Design review of a nanobody against a VOC domain-containing protein

Target, a VOC domain-containing protein: MDIKNIDHIVLSVADVDASVKFYEEVLGMQAFCFTGADGQERKAVKFGATKINFHDLRAPVKPNAKNMTAGSADICLICAQPLEEILEELKSKGVAPIDGIVARSGANGKIRSLYLRDPDGNLLELSNYV

Starting nanobody, numbered sequentially rather than by an antibody scheme: QVQLQESGGGLVQPGGSLRLSCAASGRTISRYSVSWFRQAPGKEREFVAVAARSSGRAFYADSVQGRFTVSRDDAKNTVYLQMNSLKPEDTAVYYCAILSDSRDEPPRLYWGQGTQVTVSS

Predicted structure:
Amino acid sequence: MDIKNIDHIVLSVADVDASVKFYEEVLGMQAFCFTGADGQERKAVKFGATKINFHDLRAPVKPNAKNMTAGSADICLICAQPLEEILEELKSKGVAPIDGIVARSGANGKIRSLYLRDPDGNLLELSNYV
Amino acid sequence: QVQLQESGGGLVQPGGSLRLSCAASGRTISRYSVSWFRQAPGKEREFVAVAARSSGRAFYADSVQGRFTVSRDDAKNTVYLQMNSLKPEDTAVYYCAILSDSRDEPPRLYWGQGTQVTVSS
Repeated sequence: MDIKNIDHIVLSVADVDASVKFYEEVLGMQAFCFTGADGQERKAVKFGATKINFHDLRAPVKPNAKNMTAGSADICLICAQPLEEILEELKSKGVAPIDGIVARSGANGKIRSLYLRDPDGNLLELSNYV
Repeated sequence: QVQLQESGGGLVQPGGSLRLSCAASGRTISRYSVSWFRQAPGKEREFVAVAARSSGRAFYADSVQGRFTVSRDDAKNTVYLQMNSLKPEDTAVYYCAILSDSRDEPPRLYWGQGTQVTVSS
């Protein structure tokens, strides 16, 4: 078996429209819709070569995570802008990071990181490789 | 591939001024935010300032706010750091850096070779 990449992740959320708005307006990801296997419209955001699908906690889609819980994800995102510029952008949008900038270890070496919460309280780490 | 070369460092008395240059080759810097960092002996590199791409906006570390100014000359492919009211605490090697972008690799900071600034009487 030879796994190459994470193709996408799924977040279980309380309000799909609020999540899409956050990831689009705060993080600059591209919102889009697609038709799920059950024929229903699904909302997502994409960035780089990856996407995040949003599943409504009140309307589960099978198969699903065994324990669908809002705010249980911890995700590190590699950014193409210096973190100090990102800090000022977040400030202008009324979004306060909960920690950072601090030194951390990434999958491919040392990173600098700041941390924030999405609408469900998921932990988002925004990072630059150094 | 981008190459960055800092210049304009030197010895200056407290209260004096210096202007550092960051000349780039291999890429046009107008499409990149250009950062300045500094490293005093025995310390980690610390952020000084960033010149945002194309917008003319700049952001500064608290320790230099009001004393340092970044500017860019896209025709010369160069970014400047004007340092006024220099203090002994500003003594460091100053580096410019850009965050490169590649679809096939995660972006990372590319550093110049540095220029020494010494503030001493």

All structures were predicted, and every effect came from comparing modelled interfaces rather than from measurement.

The first step was L99→Y in the binder's CDR3, where leucine lay against target A80, Q81, P82 and N128. Carrying it, the predicted complex appeared less stable than the starting design, which remained the template. The tyrosine variant could not be placed reliably, so its contacts offered no explanation.

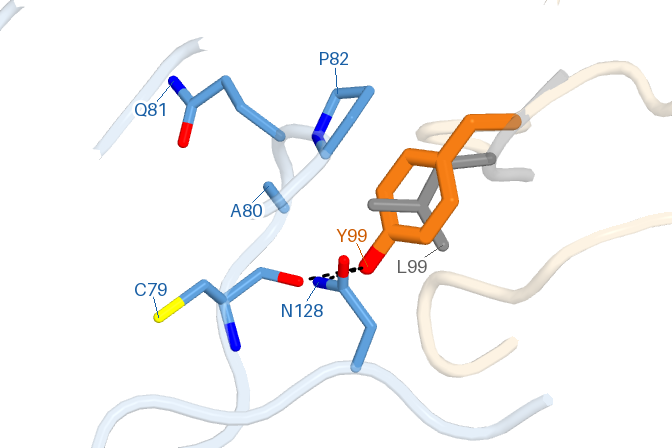
L99→Y near target C79 to P82 and N128, with the old side chain gray, the new one orange and target residues blue. Each close-up shows one of several predicted models, with close polar atoms joined by dashes; the discussion ignores those that don't recur across predictions.

The second step, F59→L/L99→Y, paired the same tyrosine with a replacement in CDR2, where F59 rested on target E85 and E88. Weaker binding was computed, and neither was kept. The binding geometry was again uncertain, with no sign that the smaller side chain at 59 compensated for the tyrosine.

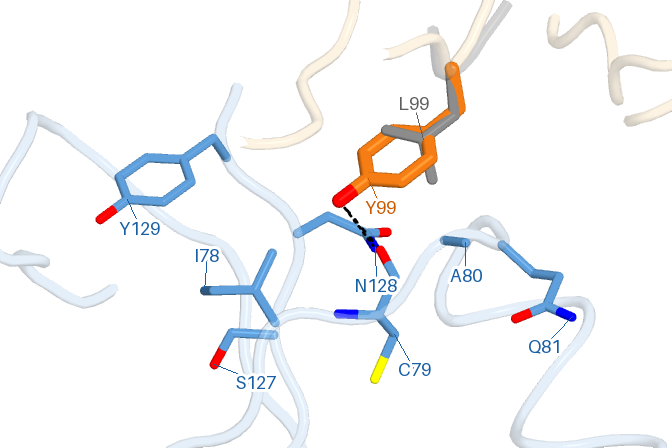
L99→Y near target I78 to Q81 and S127 to Y129.

Next came V50→M in CDR2, where valine only grazed target P82. This replacement was expected to raise affinity, and it entered the template. Methionine settled against target P82 and E85, suggesting that its longer, flexible side chain bridged a gap that valine left open.

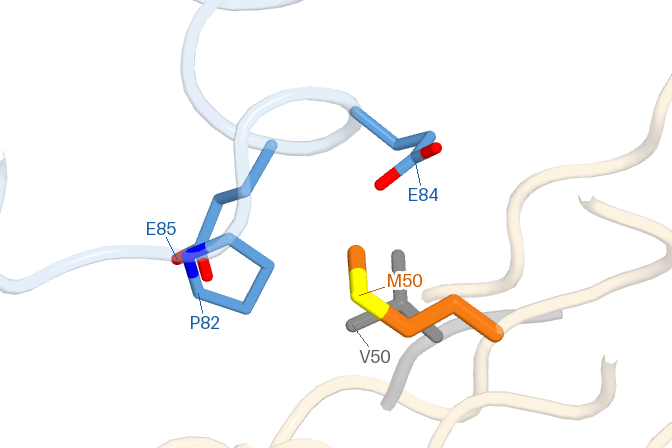
V50→M beside target P82, E84 and E85.

L109→Y altered a CDR3 residue that touched target V130 and formed a backbone-to-backbone hydrogen bond with target Y129. With tyrosine, the modelled complex appeared far more stable than the template, and the replacement was adopted. Both interactions survived, and the side chain also reached target N128. The broad ring probably covered more of the target's C-terminal segment while the backbone held its register.

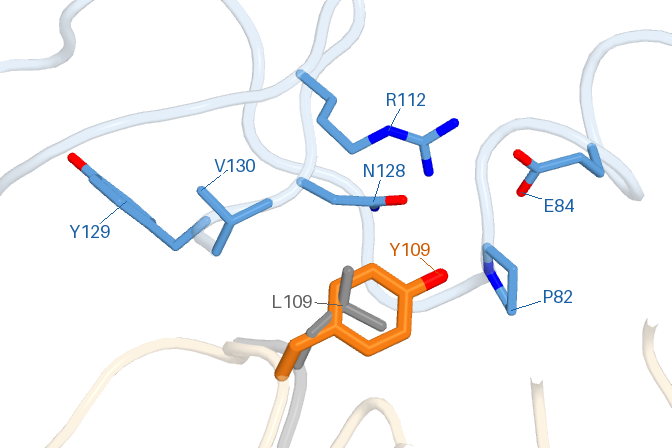
L109→Y with target R112 and N128 to V130.

Y109→R then exchanged that ring, which lay on target N128 and V130, for a long, charged side chain. Much weaker binding was computed, so Y109 stayed. No dependable binding mode emerged. Arginine may have been a poor partner for the nonpolar V130, and its charge may have been unwelcome near target R112.

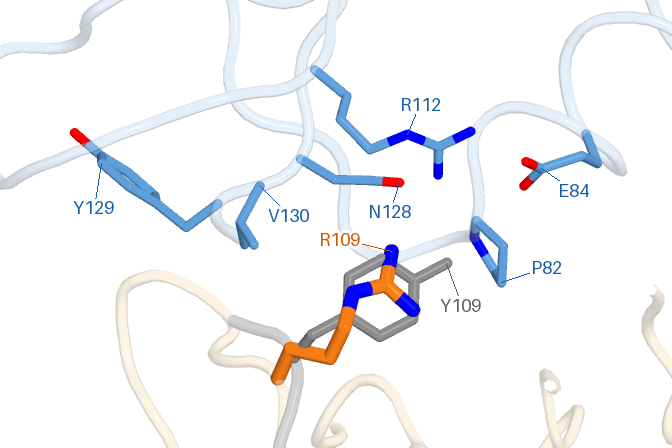
Y109→R with target R112 and N128 to V130.

L99→G removed the binder side chain that now sat against target Q81, P82 and N128. It was expected to lower affinity sharply and was discarded. The variant's position on the target was uncertain, but glycine plausibly left a hollow in the interface and loosened CDR3.

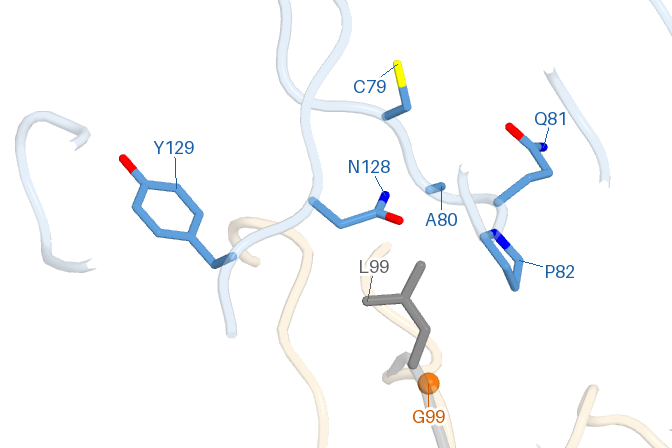
L99→G laid onto the earlier design's pose, near target C79 to P82 and N128.

M50→V restored the original CDR2 residue in place of the methionine touching target P82 and E85. The predicted complex appeared about as stable as the template, which kept M50. Valine only brushed target P82, E84 and E85, so methionine's extra reach seemed to matter little once Y109 was present.

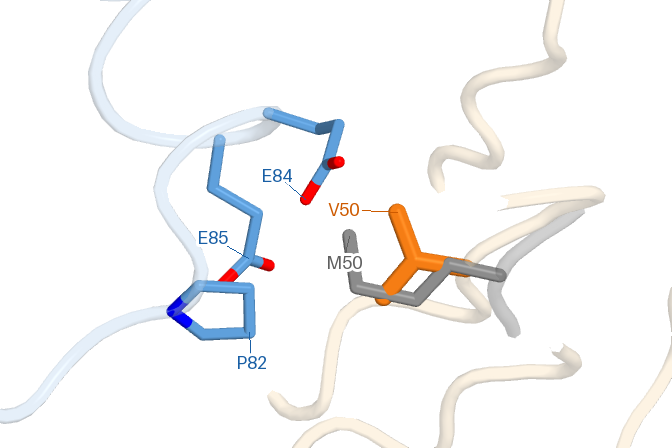
M50→V beside target P82, E84 and E85.

S33→D/L99→F changed a CDR1 serine that by now skimmed target P82 and E85, along with the leucine on target Q81, P82 and N128. The computed binding was much weaker, and the template stood. No trustworthy arrangement was found. Aspartate could have repelled E85, but its effect could not be separated from that of phenylalanine.

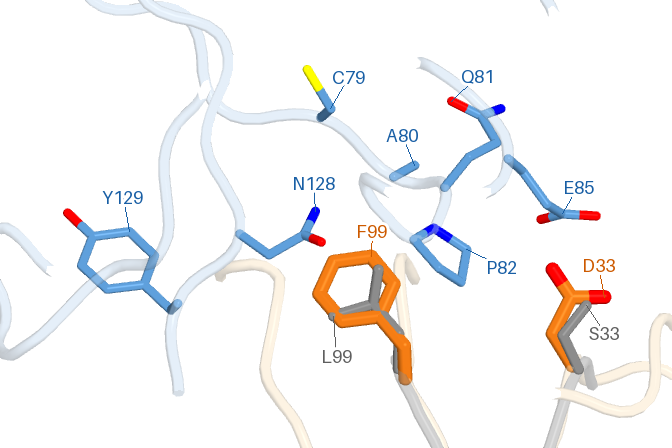
S33→D/L99→F laid onto the earlier design's pose, near target C79 to P82, E85 and N128.

S33→G/L99→P/P107→S changed the same two positions and a CDR3 proline resting on target A80. The combination was expected to reduce affinity greatly and was dropped. The model could not settle on a placement. Removing one proline and introducing another may have reshaped CDR3, though no single replacement could be blamed.

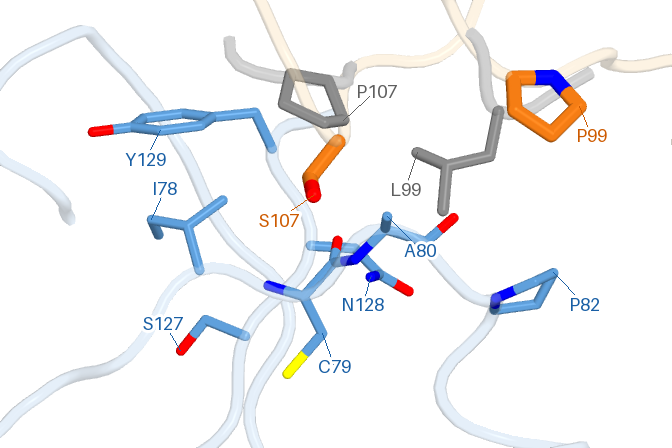
L99→P/P107→S laid onto the earlier design's pose, near target I78 to A80, P82 and N128.

R108→H/Y109→I altered neighbours in CDR3. Binder R108 lay along target Y129 and hydrogen-bonded to the backbone of target N108 and V130, while Y109 covered target N128 and V130 and paired with the Y129 backbone. Carrying both, the modelled complex appeared far less stable, and the template was unchanged. The new contacts were unresolved, but histidine lacks arginine's reach and isoleucine lacks tyrosine's flat face, so either could have weakened the hold on the target's C-terminus.

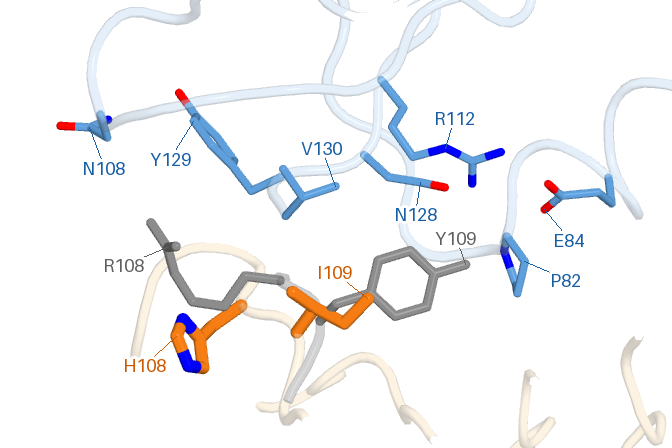
R108→H/Y109→I laid onto the earlier design's pose, near target N108, R112 and N128 to V130.

L99→R/P107→T/R108→K replaced the CDR3 residues that met target Q81, P82 and N128, target A80, and target N108, Y129 and V130, respectively. Far weaker binding was computed, and none was retained. With no credible geometry, the cause remained open. Candidates included burying a charge at 99, losing proline's rigidity and giving up arginine's forked hydrogen-bonding group.

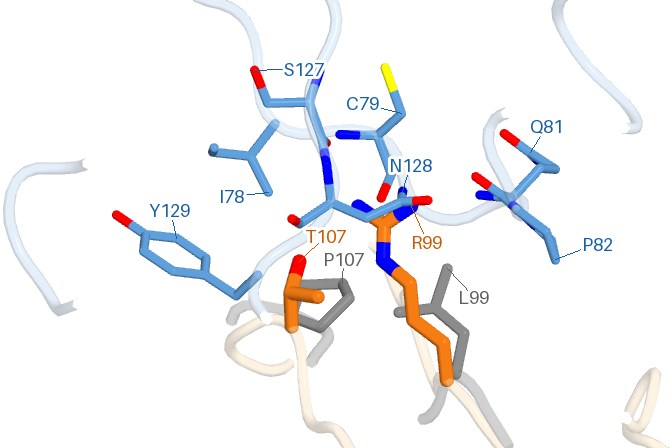
L99→R/P107→T laid onto the earlier design's pose, near target I78, Q81, P82 and S127 to Y129.

S33→W/S54→R combined the CDR1 serine at the edge of target P82 and E85 with a CDR2 serine that made no lasting contact. The pair was expected to raise affinity and joined the template. Tryptophan spread over target Q81, P82 and E85 and hydrogen-bonded to E85, although binder M50 lost its contact with E85 and L99 its contact with N128. R54 found no steady partner, making the new ring the likelier contributor, but neither replacement was tried alone.

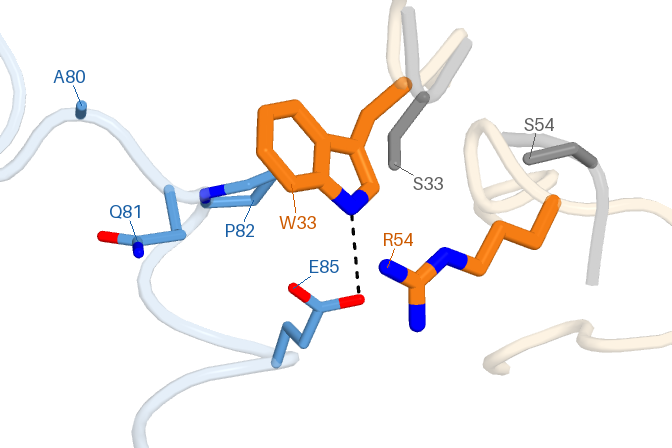
S33→W/S54→R with target A80, Q81, P82 and E85.

P106→M changed a CDR3 proline that leaned on target Y129. The predicted complex appeared about as stable as the template, so proline stayed. Methionine kept that contact and extended to target I78, perhaps gaining in nonpolar contact what it cost in loop rigidity.

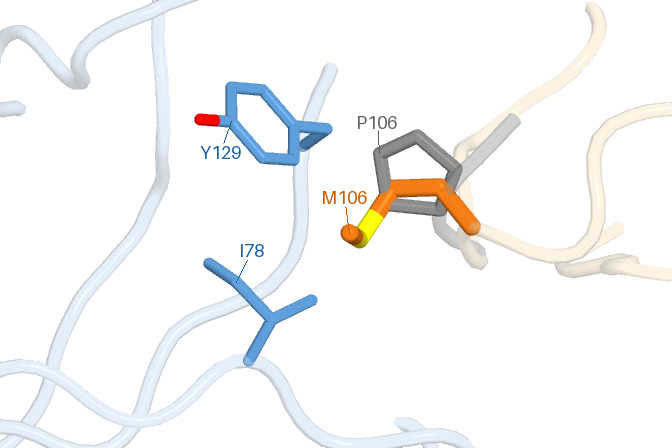
P106→M beside target I78 and Y129.

W33→Y/R57→K/L99→Y involved all three binder loops. W33 had covered target Q81, P82 and E85, R57 had formed a salt bridge with target E88, and L99 had touched target Q81 and P82. Tighter binding was computed, and all three were carried forward. Y33 gave up Q81 but kept P82 and the hydrogen bond to E85, and K57 preserved the salt bridge. Y99 lay against target A80, Q81, P82 and N128 and hydrogen-bonded to N128 and the C79 backbone. Elsewhere, binder P107 lost touch with target A80, Y109 with N128, and W111 with V130. Y99's hydrogen bonds were a plausible source of the gain, though it was not isolated. Since the same replacement had hurt the starting design, its value apparently depended on the surrounding residues.

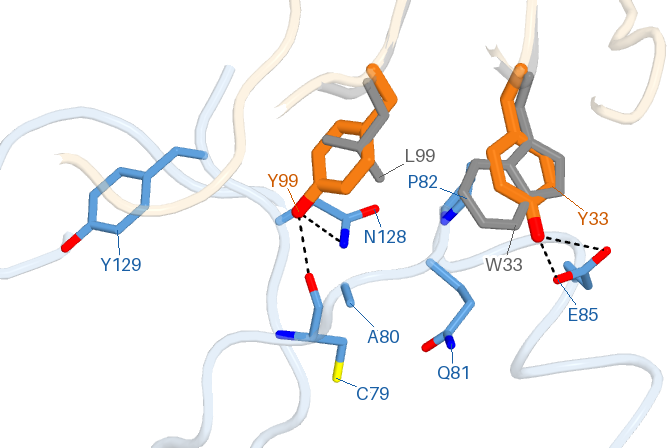
W33→Y/L99→Y with target C79 to P82, E85 and N128.

Y99→K replaced the binder tyrosine that spanned target C79 to P82 and N128. It was expected to lower affinity substantially, and tyrosine was kept. Lysine still touched P82 and N128 and hydrogen-bonded to the A80 backbone, but the bonds to C79 and N128 disappeared. Binder D101 gained contact with target A80, while P106 came away from target Y129. A slender, charged chain probably filled this site less well than the ring. Coming as a single replacement, the result showed how much this template relied on Y99.

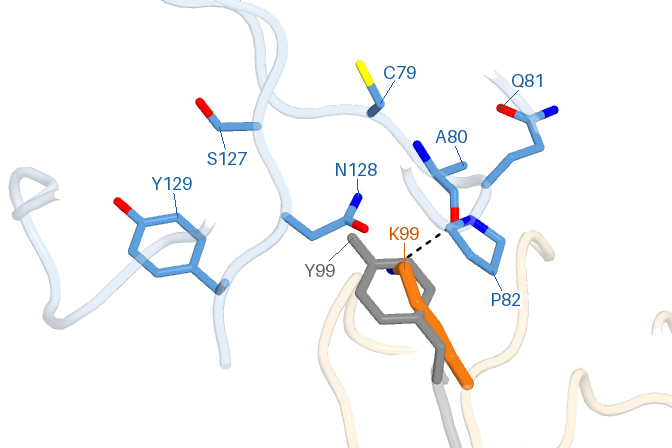
Y99→K with target C79 to P82 and S127 to Y129.

Y33→W/S100→D changed the CDR1 tyrosine engaging target P82 and E85 and a CDR3 serine with no persistent contact. Carrying both, the modelled complex appeared about as stable as the template, which was retained. Tryptophan regained target Q81 and maintained the hydrogen bond to E85. D100 stayed clear of the target, while binder D101 touched target A80. Either ring seemed serviceable at 33, unless the two replacements offset each other.

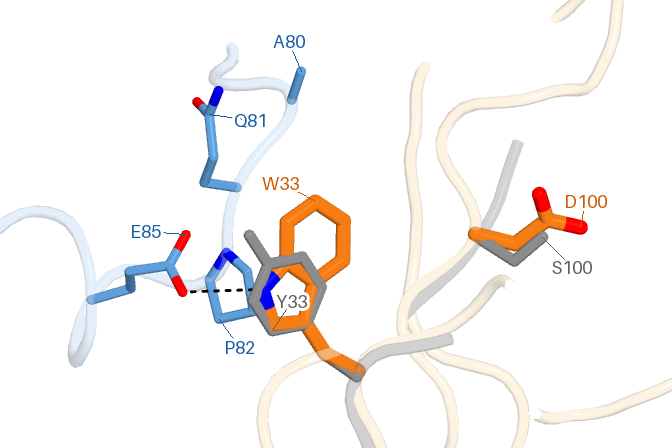
Y33→W/S100→D with target A80, Q81, P82 and E85.

Y33→W/A52→S/R53→W joined that exchange at 33 to two in CDR2, where A52 lightly touched target E85 and R53 had no steady partner. Weaker binding was computed, and the set was rejected. W33 behaved as before and W53 made no lasting contact. Binder S52 and S55 gained hydrogen bonds to target E85, and Y109 gained one to target R112, so the contacts did not explain the decline. The preceding step cast suspicion on the CDR2 pair, which removed a positive charge from a loop facing glutamates.

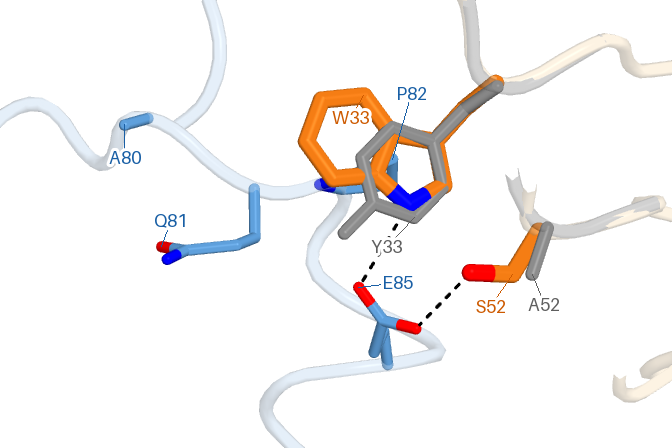
Y33→W/A52→S with target A80, Q81, P82 and E85.

The best design was the template formed at the fourteenth step, carrying S33→Y/V50→M/S54→R/R57→K/L99→Y/L109→Y. It had a confidently modelled interface and was predicted to bind far better than the starting nanobody.

Its sequence was: QVQLQESGGGLVQPGGSLRLSCAASGRTISRYYVSWFRQAPGKEREFVAMAARRSGKAFYADSVQGRFTVSRDDAKNTVYLQMNSLKPEDTAVYYCAIYSDSRDEPPRYYWGQGTQVTVSS

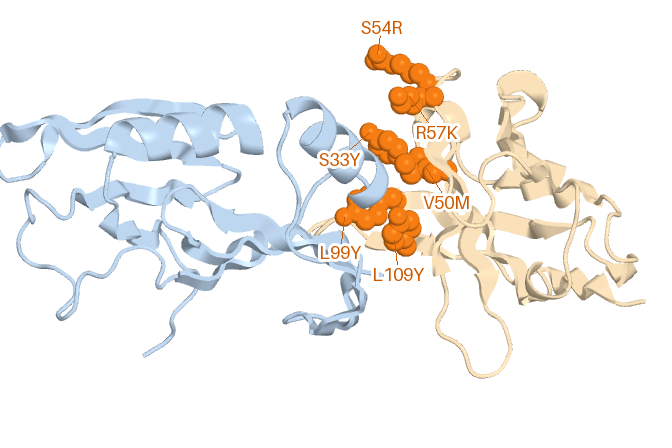
The whole final complex, with the target pale blue, the binder pale orange and side chains that differ from the start as orange spheres.

The predictions favored tyrosines at three binder positions. Y109 gave the largest single gain, lying on target V130 with its backbone paired to Y129. Y99 fitted between target C79 to P82 and N128, offering both a ring and hydrogen bonds, but was favored only in the later background. Position 33 suited an aromatic hydrogen-bond donor over target P82 and E85, with tryptophan an apparent alternative.

Around these, the favored design kept binder R108 against target Y129 and the V130 backbone, P106 on Y129, P107 on I78, and a positive side chain at 57 facing E88. Binder F37 rested on target R112, F47 on E84, and F59 on E84, E85 and E88, although none of these phenylalanines was varied alone. There was latitude for valine at 50 and methionine at 106. The predictions argued against glycine or lysine at 99 and arginine at 109 and, less specifically, against combined replacements involving 107 or 108. Added contacts or hydrogen bonds did not by themselves ensure better predicted binding.